Q: The target is the RuBisCO chaperone RbcX from Thermosynechococcus vestitus: MDVKHIAKQTTKTLISYLTYQAVRTVIGQLAETDPPRSLWLHQFTSQESIQDGERYLEALFREQPDLGFRILTVREHLAEMVADYLPEMLRAGIQQANLQQRCQQLERMTQVSEANVENSNLETPE

The starting antibody Fv is: VH: QVQLVQSGAEVKKPGASVKVSCKASGYTFTDFDINWVRQAPGQGLEWMGWISAEFRLTNYAQKVQGRVTMTADTSTSTAYMDLRSLRSDDTAVYYCARESYYFEPYYMDVWGQGTTVTVSS VL: DIVMTQTPLSLSVTPGQPASISCKSSQSLVFSEDNTFLYWYLQKPGQPPQLLIYKVSNRFSGVPDRFSGSGSGTDFTLKISRVEAEDVGIYYCMQMRQSPYTFGQGTKVEIK

This is the structural model for those sequences.
Amino acid sequence: MDVKHIAKQTTKTLISYLTYQAVRTVIGQLAETDPPRSLWLHQFTSQESIQDGERYLEALFREQPDLGFRILTVREHLAEMVADYLPEMLRAGIQQANLQQRCQQLERMTQVSEANVENSNLETPE
Amino acid sequence: QVQLVQSGAEVKKPGASVKVSCKASGYTFTDFDINWVRQAPGQGLEWMGWISAEFRLTNYAQKVQGRVTMTADTSTSTAYMDLRSLRSDDTAVYYCARESYYFEPYYMDVWGQGTTVTVSS
Amino acid sequence: DIVMTQTPLSLSVTPGQPASISCKSSQSLVFSEDNTFLYWYLQKPGQPPQLLIYKVSNRFSGVPDRFSGSGSGTDFTLKISRVEAEDVGIYYCMQMRQSPYTFGQGTKVEIK
């Protein structure tokens, strides 16, 4: 039960992130071909807050519909480009991230032991 | 530990150019825009423009349009402001300030120490 | 250009007393709900400006709670509930609603 809900929420988060990456892609392209429009989109995205990609797009469509459609096209392309990599990268990435956390925690526990001995030697008086 | 360190004071004659540097440390340089703000002696603050190192975009105040060029070197995390055809009323302290964008908060939070530019005959 | 007008331009305050600075913009600074791009800076003698308040009423990290901002649309106020010696300097309002970004004339705050 919870797996399907987790997958749906993960997808929503990914769509917002891909929207953000698509916007950055379009700003970068426009910087080369139409700098005034690139500047406008950069400022709009700074002021509209892109945390919710769908709300951001609704606001953008009211101002510049052609940029809205362009972003949809780019984010669909980005989704297609990453789709083949995500299952393997997620599994491997989680395993590597978990290993990193386990190693860092064991290192901290060793350093705490060393610090306690060192502080004990330095704090002999008073 | 976020820091913007600017180049030293400059004395110039009218008609010359000045290039002020602003070196960033303690953060990812390309995640923030760099603004340039100046202050004439005894006067208020005047915004000159900003540069986005990420997108290589610039936005200049109309008053200095055509005389200013803002650049960024991502390999050294350094922004530059080049002001040409200097006039005596360009005498000011020049500040760089970083600006967050896209995600809140949206503000200029860290400022350089300032660079005094004096333009005199 | 959006013109920012501060009043008063100079203020002498007895330590421990409140202070209030007004800032008026020539155009609305509202972009959307919770996004009104009005800022307050303090420039202490010999220092660069430092951020106090962002987006009307939000205190920047490390700013004491005796500083508060309020206002809407075109009319804004910075209040200092109890002025201390370290609060001496020039206060600027500033807008980031549209280019060019513009500052008020500044309000010099001194201790009597």
């Amino acid at each position: 039960m919870d797996v399907k809900h987790i997958a749906k929420q993960t997808t929503k988060t990914l769509i917002s992130y891909l929207t953000y990456q698509a916007v950055r892609t379009v700003i970068g392209q426009l910087a080369e071909t139409d700098p005034p429009r690139s500047l406008w989109l950069h400022q709009f995205t700074s002021q509209e807050s892109i945390q919710d990609g769908e709300r951001y797009l609704e606001a953008l469509f009211r101002e510049q519909p052609d940029l809205g459609f362009r972003i949809l096209t780019v984010r669909e392309h980005l989704a297609e480009m990453v789709a083949d990599y995500l299952p393997e990268m997620l599994r491997a990435g989680i395993q590597q991230a978990n290993l990193q956390q386990r190693c860092q925690q064991l290192e901290r526990m060793t350093q705490v032991s060393e610090a306690n001995v060192e502080n004990s030697n330095l704090e002999t008086p008073e | 530990q976020v820091q913007l360190v600017q180049s030293g004071a400059e004395v110039k004659k009218p008609g010359a150019s000045v290039k002020v540097s602003c070196k960033a440390s303690g953060y990812t340089f390309t995640d923030f825009d760099i603004n340039w703000v100046r202050q004439a002696p005894g006067q208020g603050l005047e915004w000159m423009g900003w540069i986005s190192a990420e997108f290589r975009l610039t936005n200049y105040a109309q008053k200095v349009q055509g005389r200013v060029t803002m650049t960024a070197d991502t390999s050294t995390s350094t922004a530059y402001m080049d002001l040409r055809s200097l006039r005596s009323d360009d005498t000011a302290v020049y500040y760089c300030a970083r600006e967050s964008y896209y995600f809140e908060p949206y503000y200029m939070d860290v400022w350089g120490q300032g660079t005094t530019v004096t333009v005199s005959s | 250009d959006i013109v920012m007008t501060q009043t008063p331009l100079s203020l002498s305050v007895t330590p421990g007393q409140p202070a209030s600075i007004s800032c008026k913009s020539s155009q609305s600074l509202v972009f959307s709900e919770d996004n009104t791009f009005l800022y307050w800076y303090l420039q202490k003698p010999g220092q660069p400006p430092q951020l106090l308040i962002y987006k009307v009423s939000n205190r920047f990290s490390g700013v004491p709670d005796r500083f508060s901002g309020s206002g809407s649309g075109t009319d804004f106020t910075l209040k200092i509930s109890r002025v201390e010696a370290e609060d001496v300097g020039i206060y600027y309002c500033m807008q980031m609603r549209q280019s060019p970004y513009t500052f008020g004339q500044g309000t010099k705050v001194e201790i009597k």

A: All structures and effects here are computational predictions, with no confirmation by experiment.

Q: With each chain numbered sequentially, H: and L: marking heavy and light, and target residues unprefixed, what do H:p.Glu104Phe and L:p.Phe37Asn do?

A: H:Glu104 in CDR-H3 only grazes Ser49, while L:Phe37 in CDR-L1 rests against Gln47. The pair is predicted to be neutral, so the parent sequence stays. H:Phe104 merely brushes Ser49 and Gln51, and L:Asn37 hydrogen-bonds to Gln47. Elsewhere, gains at Arg24 may offset losses at Ala31, Leu39 and Gln47.

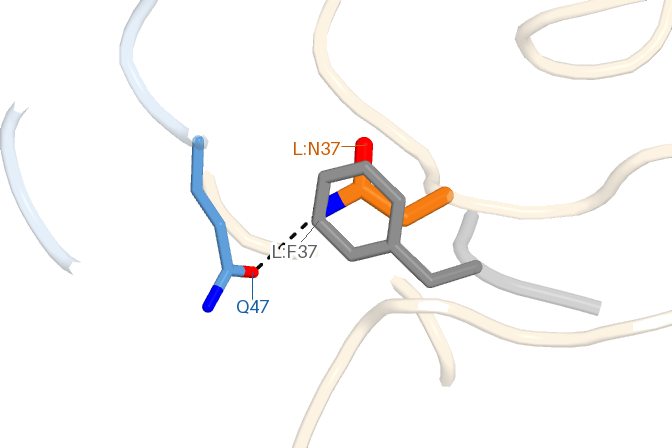
L:p.Phe37Asn is shown beside Gln47, with the old side chain gray, the new one orange and the target blue. These views use one predicted model apiece and draw its polar contacts as dashes; only those that persist from model to model count as bonds in the text.

Q: What about H:p.Leu57Thr with L:p.Tyr101His?

A: H:Leu57 in CDR-H2 lies against Ala31, Ser38 and His42, and L:Tyr101 in CDR-L3 hydrogen-bonds to Gln43. This variant is predicted to be strongly deleterious. It has no reliable modelled placement, but the shorter side chains may fail to reach their partners.

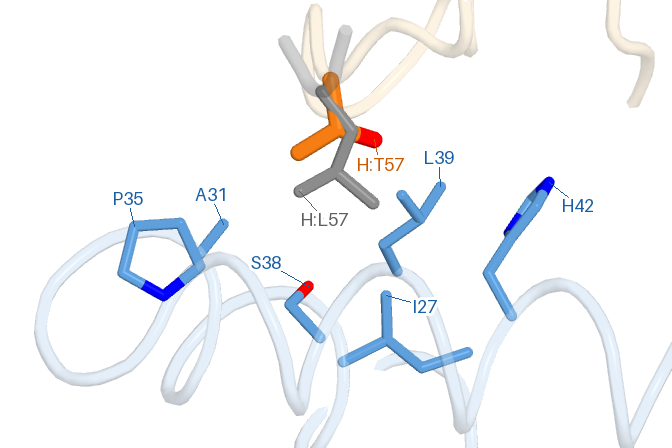
H:p.Leu57Thr is shown with Ala31, Ser38, Leu39 and His42.

Q: How do H:p.Asp31Glu, H:p.Tyr101Gln and H:p.Tyr102Phe fare?

A: H:Asp31 in CDR-H1 has no stable contact. In CDR-H3, H:Tyr101 touches His42, while H:Tyr102 hydrogen-bonds to His42 and sits against it, Tyr20, Thr45 and Ser46. Predicted to be beneficial, this variant becomes the parent sequence. H:Phe102 gives up the hydrogen bond but keeps the packing and adds Arg24 and Ile27, while neither H:Glu31 nor H:Gln101 holds a steady contact. A ring without a hydroxyl may suit this partly hydrophobic patch, though no swap can be credited alone.

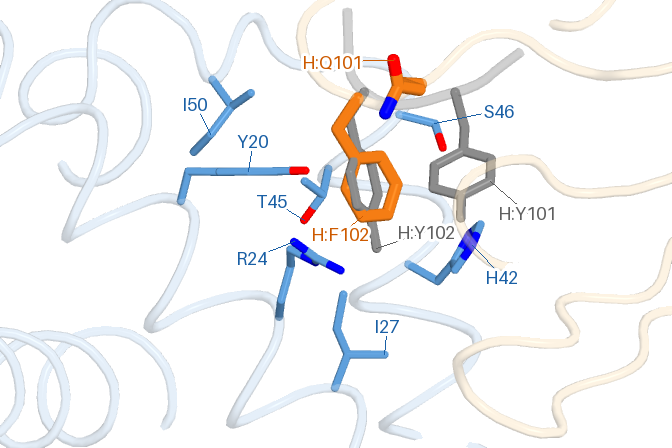
H:p.Tyr102Phe and H:p.Tyr101Gln appear with Tyr20, Arg24, Ile27 and His42.

Q: And H:p.Phe102Arg with L:p.Met96Ser?

A: H:Phe102 occupies that patch around Tyr20 and His42, and the backbone of L:Met96 in CDR-L3 hydrogen-bonds to Gln47. The predicted effect is strongly deleterious. No dependable arrangement emerges, although burying a charge where the ring sat is a plausible cost.

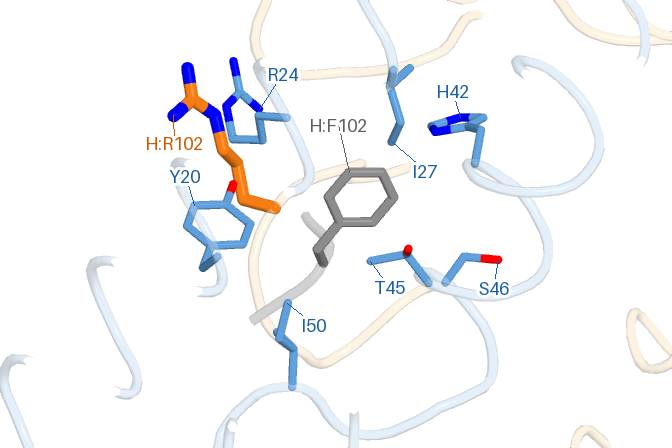
H:p.Phe102Arg is drawn among Tyr20, Arg24, Ile27 and His42.

Q: What happens with H:p.Phe103Ser and H:p.Tyr106Gly?

A: In CDR-H3, H:Phe103 contacts Tyr20, Ile50 and Gln51, and its backbone bonds to Gln51. H:Tyr106 hydrogen-bonds to Gln43 and covers Ser46 and Gln47. These swaps are predicted to be highly deleterious. The new contacts are uncertain, but removing both rings probably strips away packing surface, and glycine may loosen the loop.

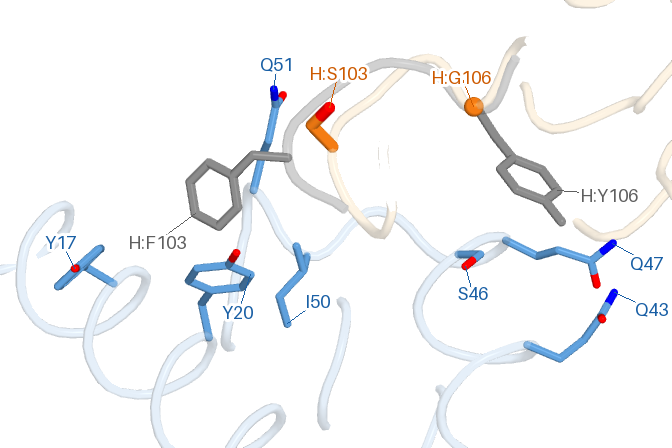
H:p.Phe103Ser and H:p.Tyr106Gly appear with Tyr20, Gln43, Gln47 and Gln51.

Q: What comes of H:p.Trp50Gln plus H:p.Asn59Tyr?

A: In CDR-H2, H:Trp50 leans on Leu39 and His42, and H:Asn59 just reaches Leu39. The combination is predicted to be deleterious. The binder cannot be placed with confidence, perhaps because glutamine cannot replace tryptophan's broad, flat face.

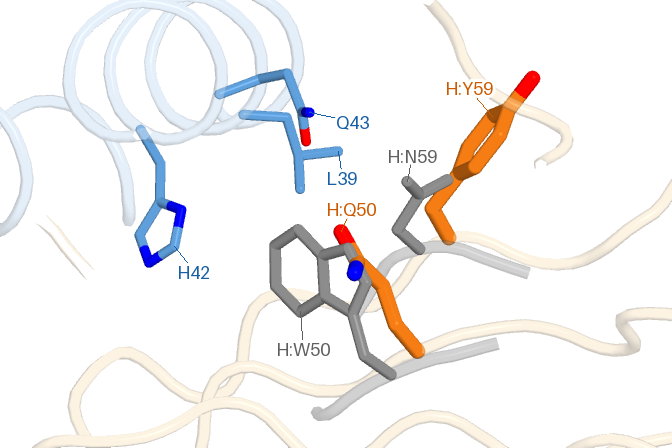
H:p.Trp50Gln and H:p.Asn59Tyr are shown with Leu39, His42 and Gln43.

Q: How about H:p.Phe103Leu with L:p.Glu33Asn?

A: H:Phe103 meets Tyr20, Ile50 and Gln51, while L:Glu33 in CDR-L1 skims Arg55. This pair is predicted to be beneficial and enters the parent sequence. H:Leu103 retains Tyr20, Ile50 and its backbone bond to Gln51, and L:Asn33 has no lasting contact. H:Phe102 loses Ser46, and L:Tyr101 its bond to Gln43. Leucine seems sufficient here, but the contacts do not explain the gain.

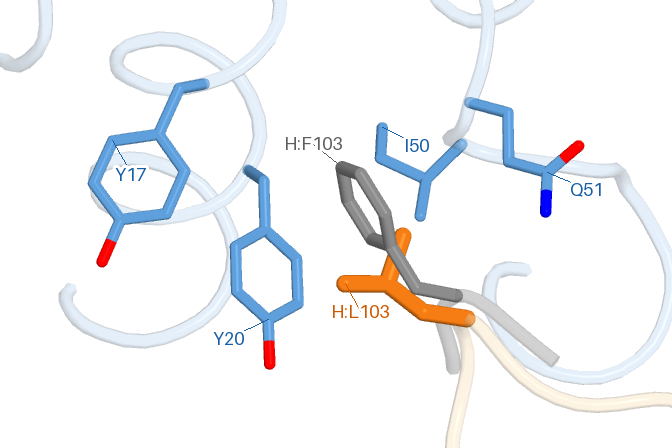
H:p.Phe103Leu is drawn with Tyr17, Tyr20, Ile50 and Gln51.

Q: What do H:p.Gln101Tyr and L:p.Phe37Tyr do?

A: H:Gln101 lightly brushes Arg24 and His42, and L:Phe37 rests on Gln47. The prediction is strongly deleterious. H:Tyr101 packs against and hydrogen-bonds to Tyr20, and L:Tyr37 adds a bond to the Gln47 backbone. However, H:Leu57 and H:Asn59 lose Leu39, and H:Phe102 loses Ile27, suggesting that the new bonds come at the expense of hydrophobic packing.

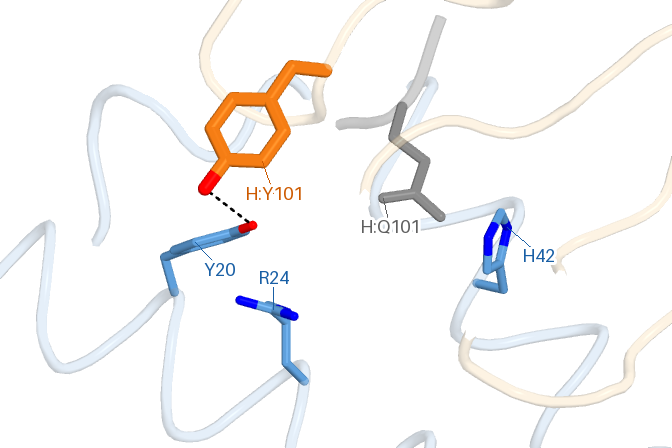
H:p.Gln101Tyr appears with Tyr20, Arg24 and His42.

Q: And H:p.Glu104Lys together with L:p.Asp34Gly?

A: Neither H:Glu104 nor L:Asp34, in CDR-L1, touches the target consistently. The variant is predicted to be beneficial and takes over as the parent sequence. The new residues make no steady contact either, but H:Gln101 now meets His42 and Ser46, and L:Asn33 bonds to the Gln47 backbone, while H:Phe102 loses Ile27. The effect may be indirect, through altered loop shape or less repulsion from acidic target residues such as Glu48.

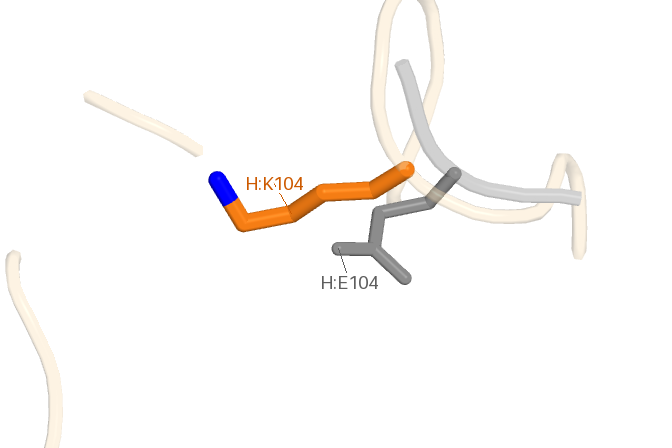
H:p.Glu104Lys is shown with no target residue near enough to draw.

Q: What follows from H:p.Phe55Tyr, H:p.Gln101Asp and H:p.Phe102Tyr?

A: H:Phe55 in CDR-H2 covers Arg24, Ile27, Gly28 and His42. H:Gln101 touches His42 and Ser46, and H:Phe102 touches Tyr20, His42 and Thr45. Together the swaps are predicted to be highly deleterious. H:Tyr55 hydrogen-bonds to the Arg24 backbone, H:Asp101 to Tyr20 and H:Tyr102 to His42. Although H:Tyr102 packs more widely, H:Tyr55 and H:Asp101 leave His42, H:Leu57 loses Leu39 and His42, and H:Leu103 loses Ile50. Satisfying the new polar groups may pull the loops out of position.

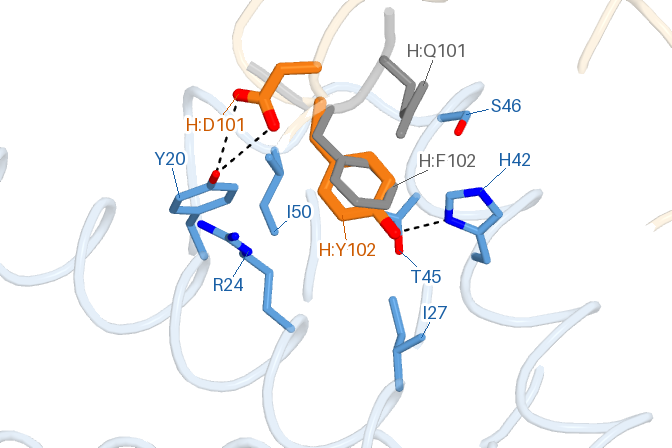
H:p.Phe102Tyr and H:p.Gln101Asp are drawn with Tyr20, Arg24, His42 and Ser46.

Q: How does H:p.Asn59Phe with L:p.Phe31His compare?

A: H:Asn59 touches Leu39, and L:Phe31 in CDR-L1 lies across Phe44, Gln47 and Glu48. A strongly deleterious effect is predicted. H:Phe59 still meets Leu39, but L:His31 keeps only Gln47, and L:Asn33 slips off Glu48. The smaller, more polar histidine probably covers this surface poorly.

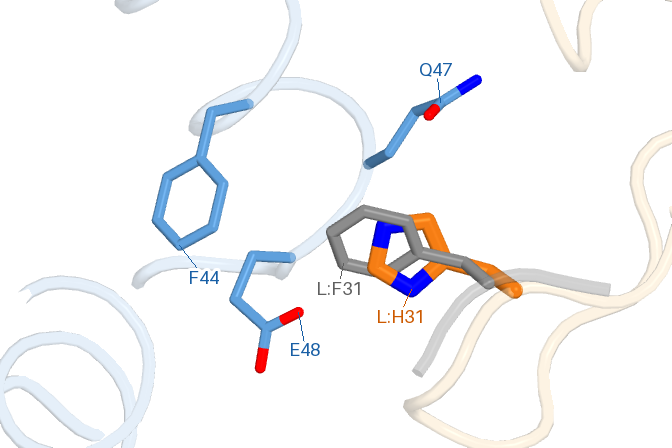
L:p.Phe31His appears beside Phe44, Gln47 and Glu48.

Q: What about H:p.Gln101Asp, H:p.Leu103Phe and L:p.Phe37Asn?

A: H:Gln101 contacts His42 and Ser46, H:Leu103 contacts Tyr20, Ile50 and Gln51, and L:Phe37 contacts Gln47. This set is predicted to be severely deleterious, and it yields no trustworthy complex. Aspartate is a suspect, since the other residues each occur in earlier designs that dock, but its effect is not isolated.

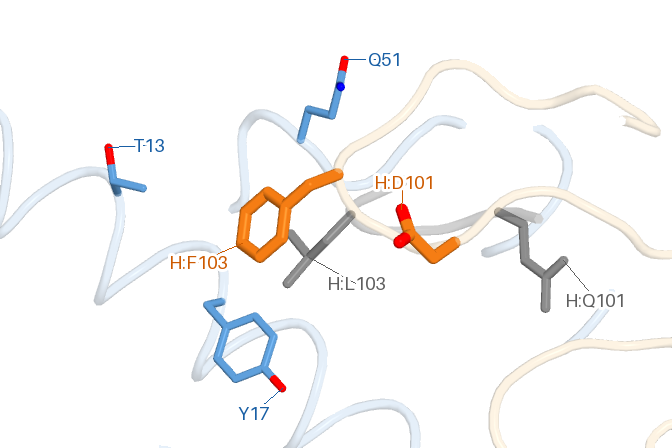
H:p.Leu103Phe and H:p.Gln101Asp are shown with Thr13, Tyr17 and Gln51, the old binder overlaid on the new pose.

Q: And H:p.Phe102Thr alongside L:p.Phe31His?

A: H:Phe102 sits against Tyr20, His42 and Thr45, and L:Phe31 against Phe44, Gln47 and Glu48. The pair comes out as strongly deleterious in the prediction. H:Thr102 reaches only Tyr20. L:His31 touches Gln47 and hydrogen-bonds to Glu48 but again misses Phe44. Lost aromatic packing likely outweighs the added polar contacts.

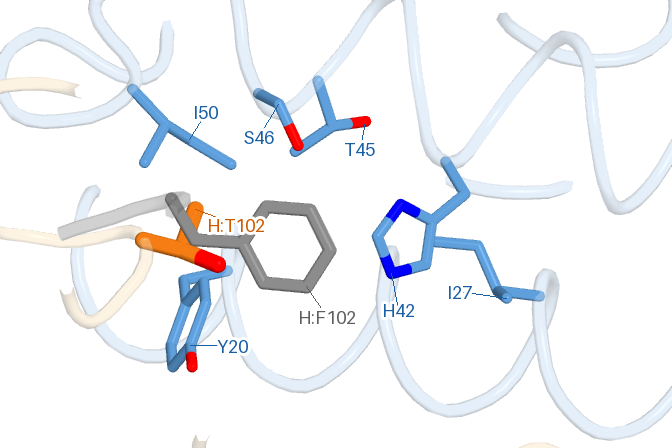
H:p.Phe102Thr is drawn with Tyr20, Ile27, His42 and Thr45.

Q: What is the effect of H:p.Phe55Arg, L:p.Phe31Lys and L:p.Asn33Lys?

A: H:Phe55 spans Arg24, Ile27, Gly28 and His42, and L:Phe31 covers the Phe44 patch. L:Asn33 touches Glu48 and bonds to the Gln47 backbone. The variant is predicted to be highly deleterious. H:Arg55 bonds to the Arg24 backbone but packs only against Gly28. L:Lys31 keeps the ring's partners, while L:Lys33 sits near the like-charged Arg55. Lost packing and repulsion may both contribute.

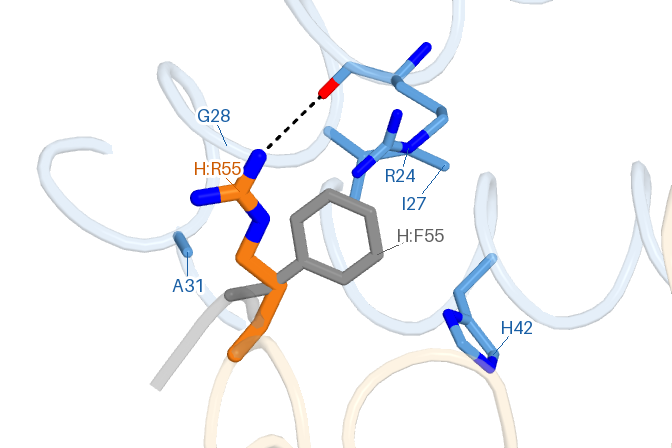
H:p.Phe55Arg appears with Arg24, Ile27, Gly28 and His42.

Q: How do H:p.Asp33Tyr and H:p.Tyr107Arg fare?

A: H:Asp33 in CDR-H1 hydrogen-bonds to His42, and H:Tyr107 in CDR-H3 has no regular partner. These swaps are predicted to be strongly deleterious. H:Tyr33 bonds to and presses against His42, and H:Arg107 bonds to the Ser46 backbone. H:Phe55, H:Leu57 and H:Gln101 all lose His42, so the bulky tyrosine may crowd them out.

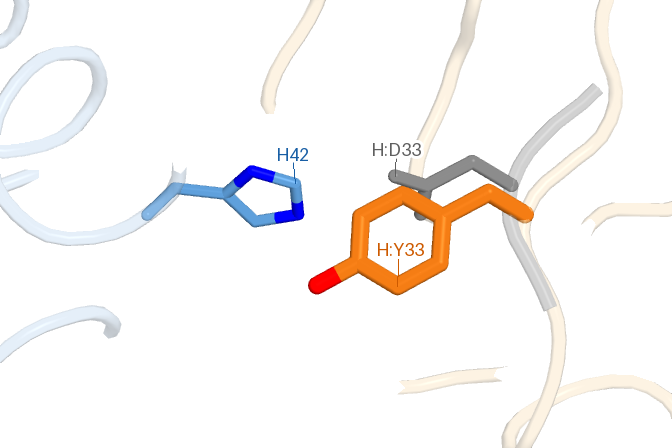
H:p.Asp33Tyr is shown beside His42.

Q: Which design is best overall?

A: It is the parent sequence carrying H:p.Asp31Glu, H:p.Tyr101Gln, H:p.Tyr102Phe, H:p.Phe103Leu, H:p.Glu104Lys, L:p.Glu33Asn and L:p.Asp34Gly. Together these are predicted to be strongly beneficial relative to the start, with a confidently modelled interface.

Its sequence is: VH: QVQLVQSGAEVKKPGASVKVSCKASGYTFTEFDINWVRQAPGQGLEWMGWISAEFRLTNYAQKVQGRVTMTADTSTSTAYMDLRSLRSDDTAVYYCARESQFLKPYYMDVWGQGTTVTVSS VL: DIVMTQTPLSLSVTPGQPASISCKSSQSLVFSNGNTFLYWYLQKPGQPPQLLIYKVSNRFSGVPDRFSGSGSGTDFTLKISRVEAEDVGIYYCMQMRQSPYTFGQGTKVEIK

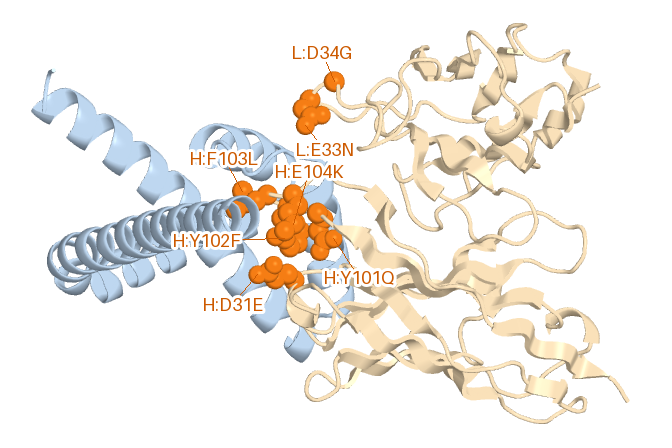
The whole final complex shows the target in pale blue, the binder in pale orange and the changed side chains as orange spheres.

Q: What does this target want from a binder?

A: Since the swaps come in groups, preferences at single positions are inferences. The predictions favor hydrophobic packing around His42 and the neighboring helical surface from H:Trp50, H:Phe55, H:Leu57 and H:Phe102, with small H:Asp33 supplying a hydrogen bond and uncharged H:Gln101 alongside. They also favor H:Leu103 against Tyr20 and Ile50, and aromatic rings at H:Tyr106, L:Phe31 and L:Phe37 along Gln43 to Glu48. The CDR-L3 backbone bonds to Gln43 and Gln47, while H:Glu54 and H:Arg56 form salt bridges with Arg24 and Glu32, respectively. Shedding acidic side chains at H:104, L:33 and L:34 may help.

The predictions disfavor variants that put small, polar or charged residues in place of the hydrophobic core, crowd His42 or bring a positive charge near Arg55. Extra hydrogen bonds are generally not expected to repay the loss of core packing.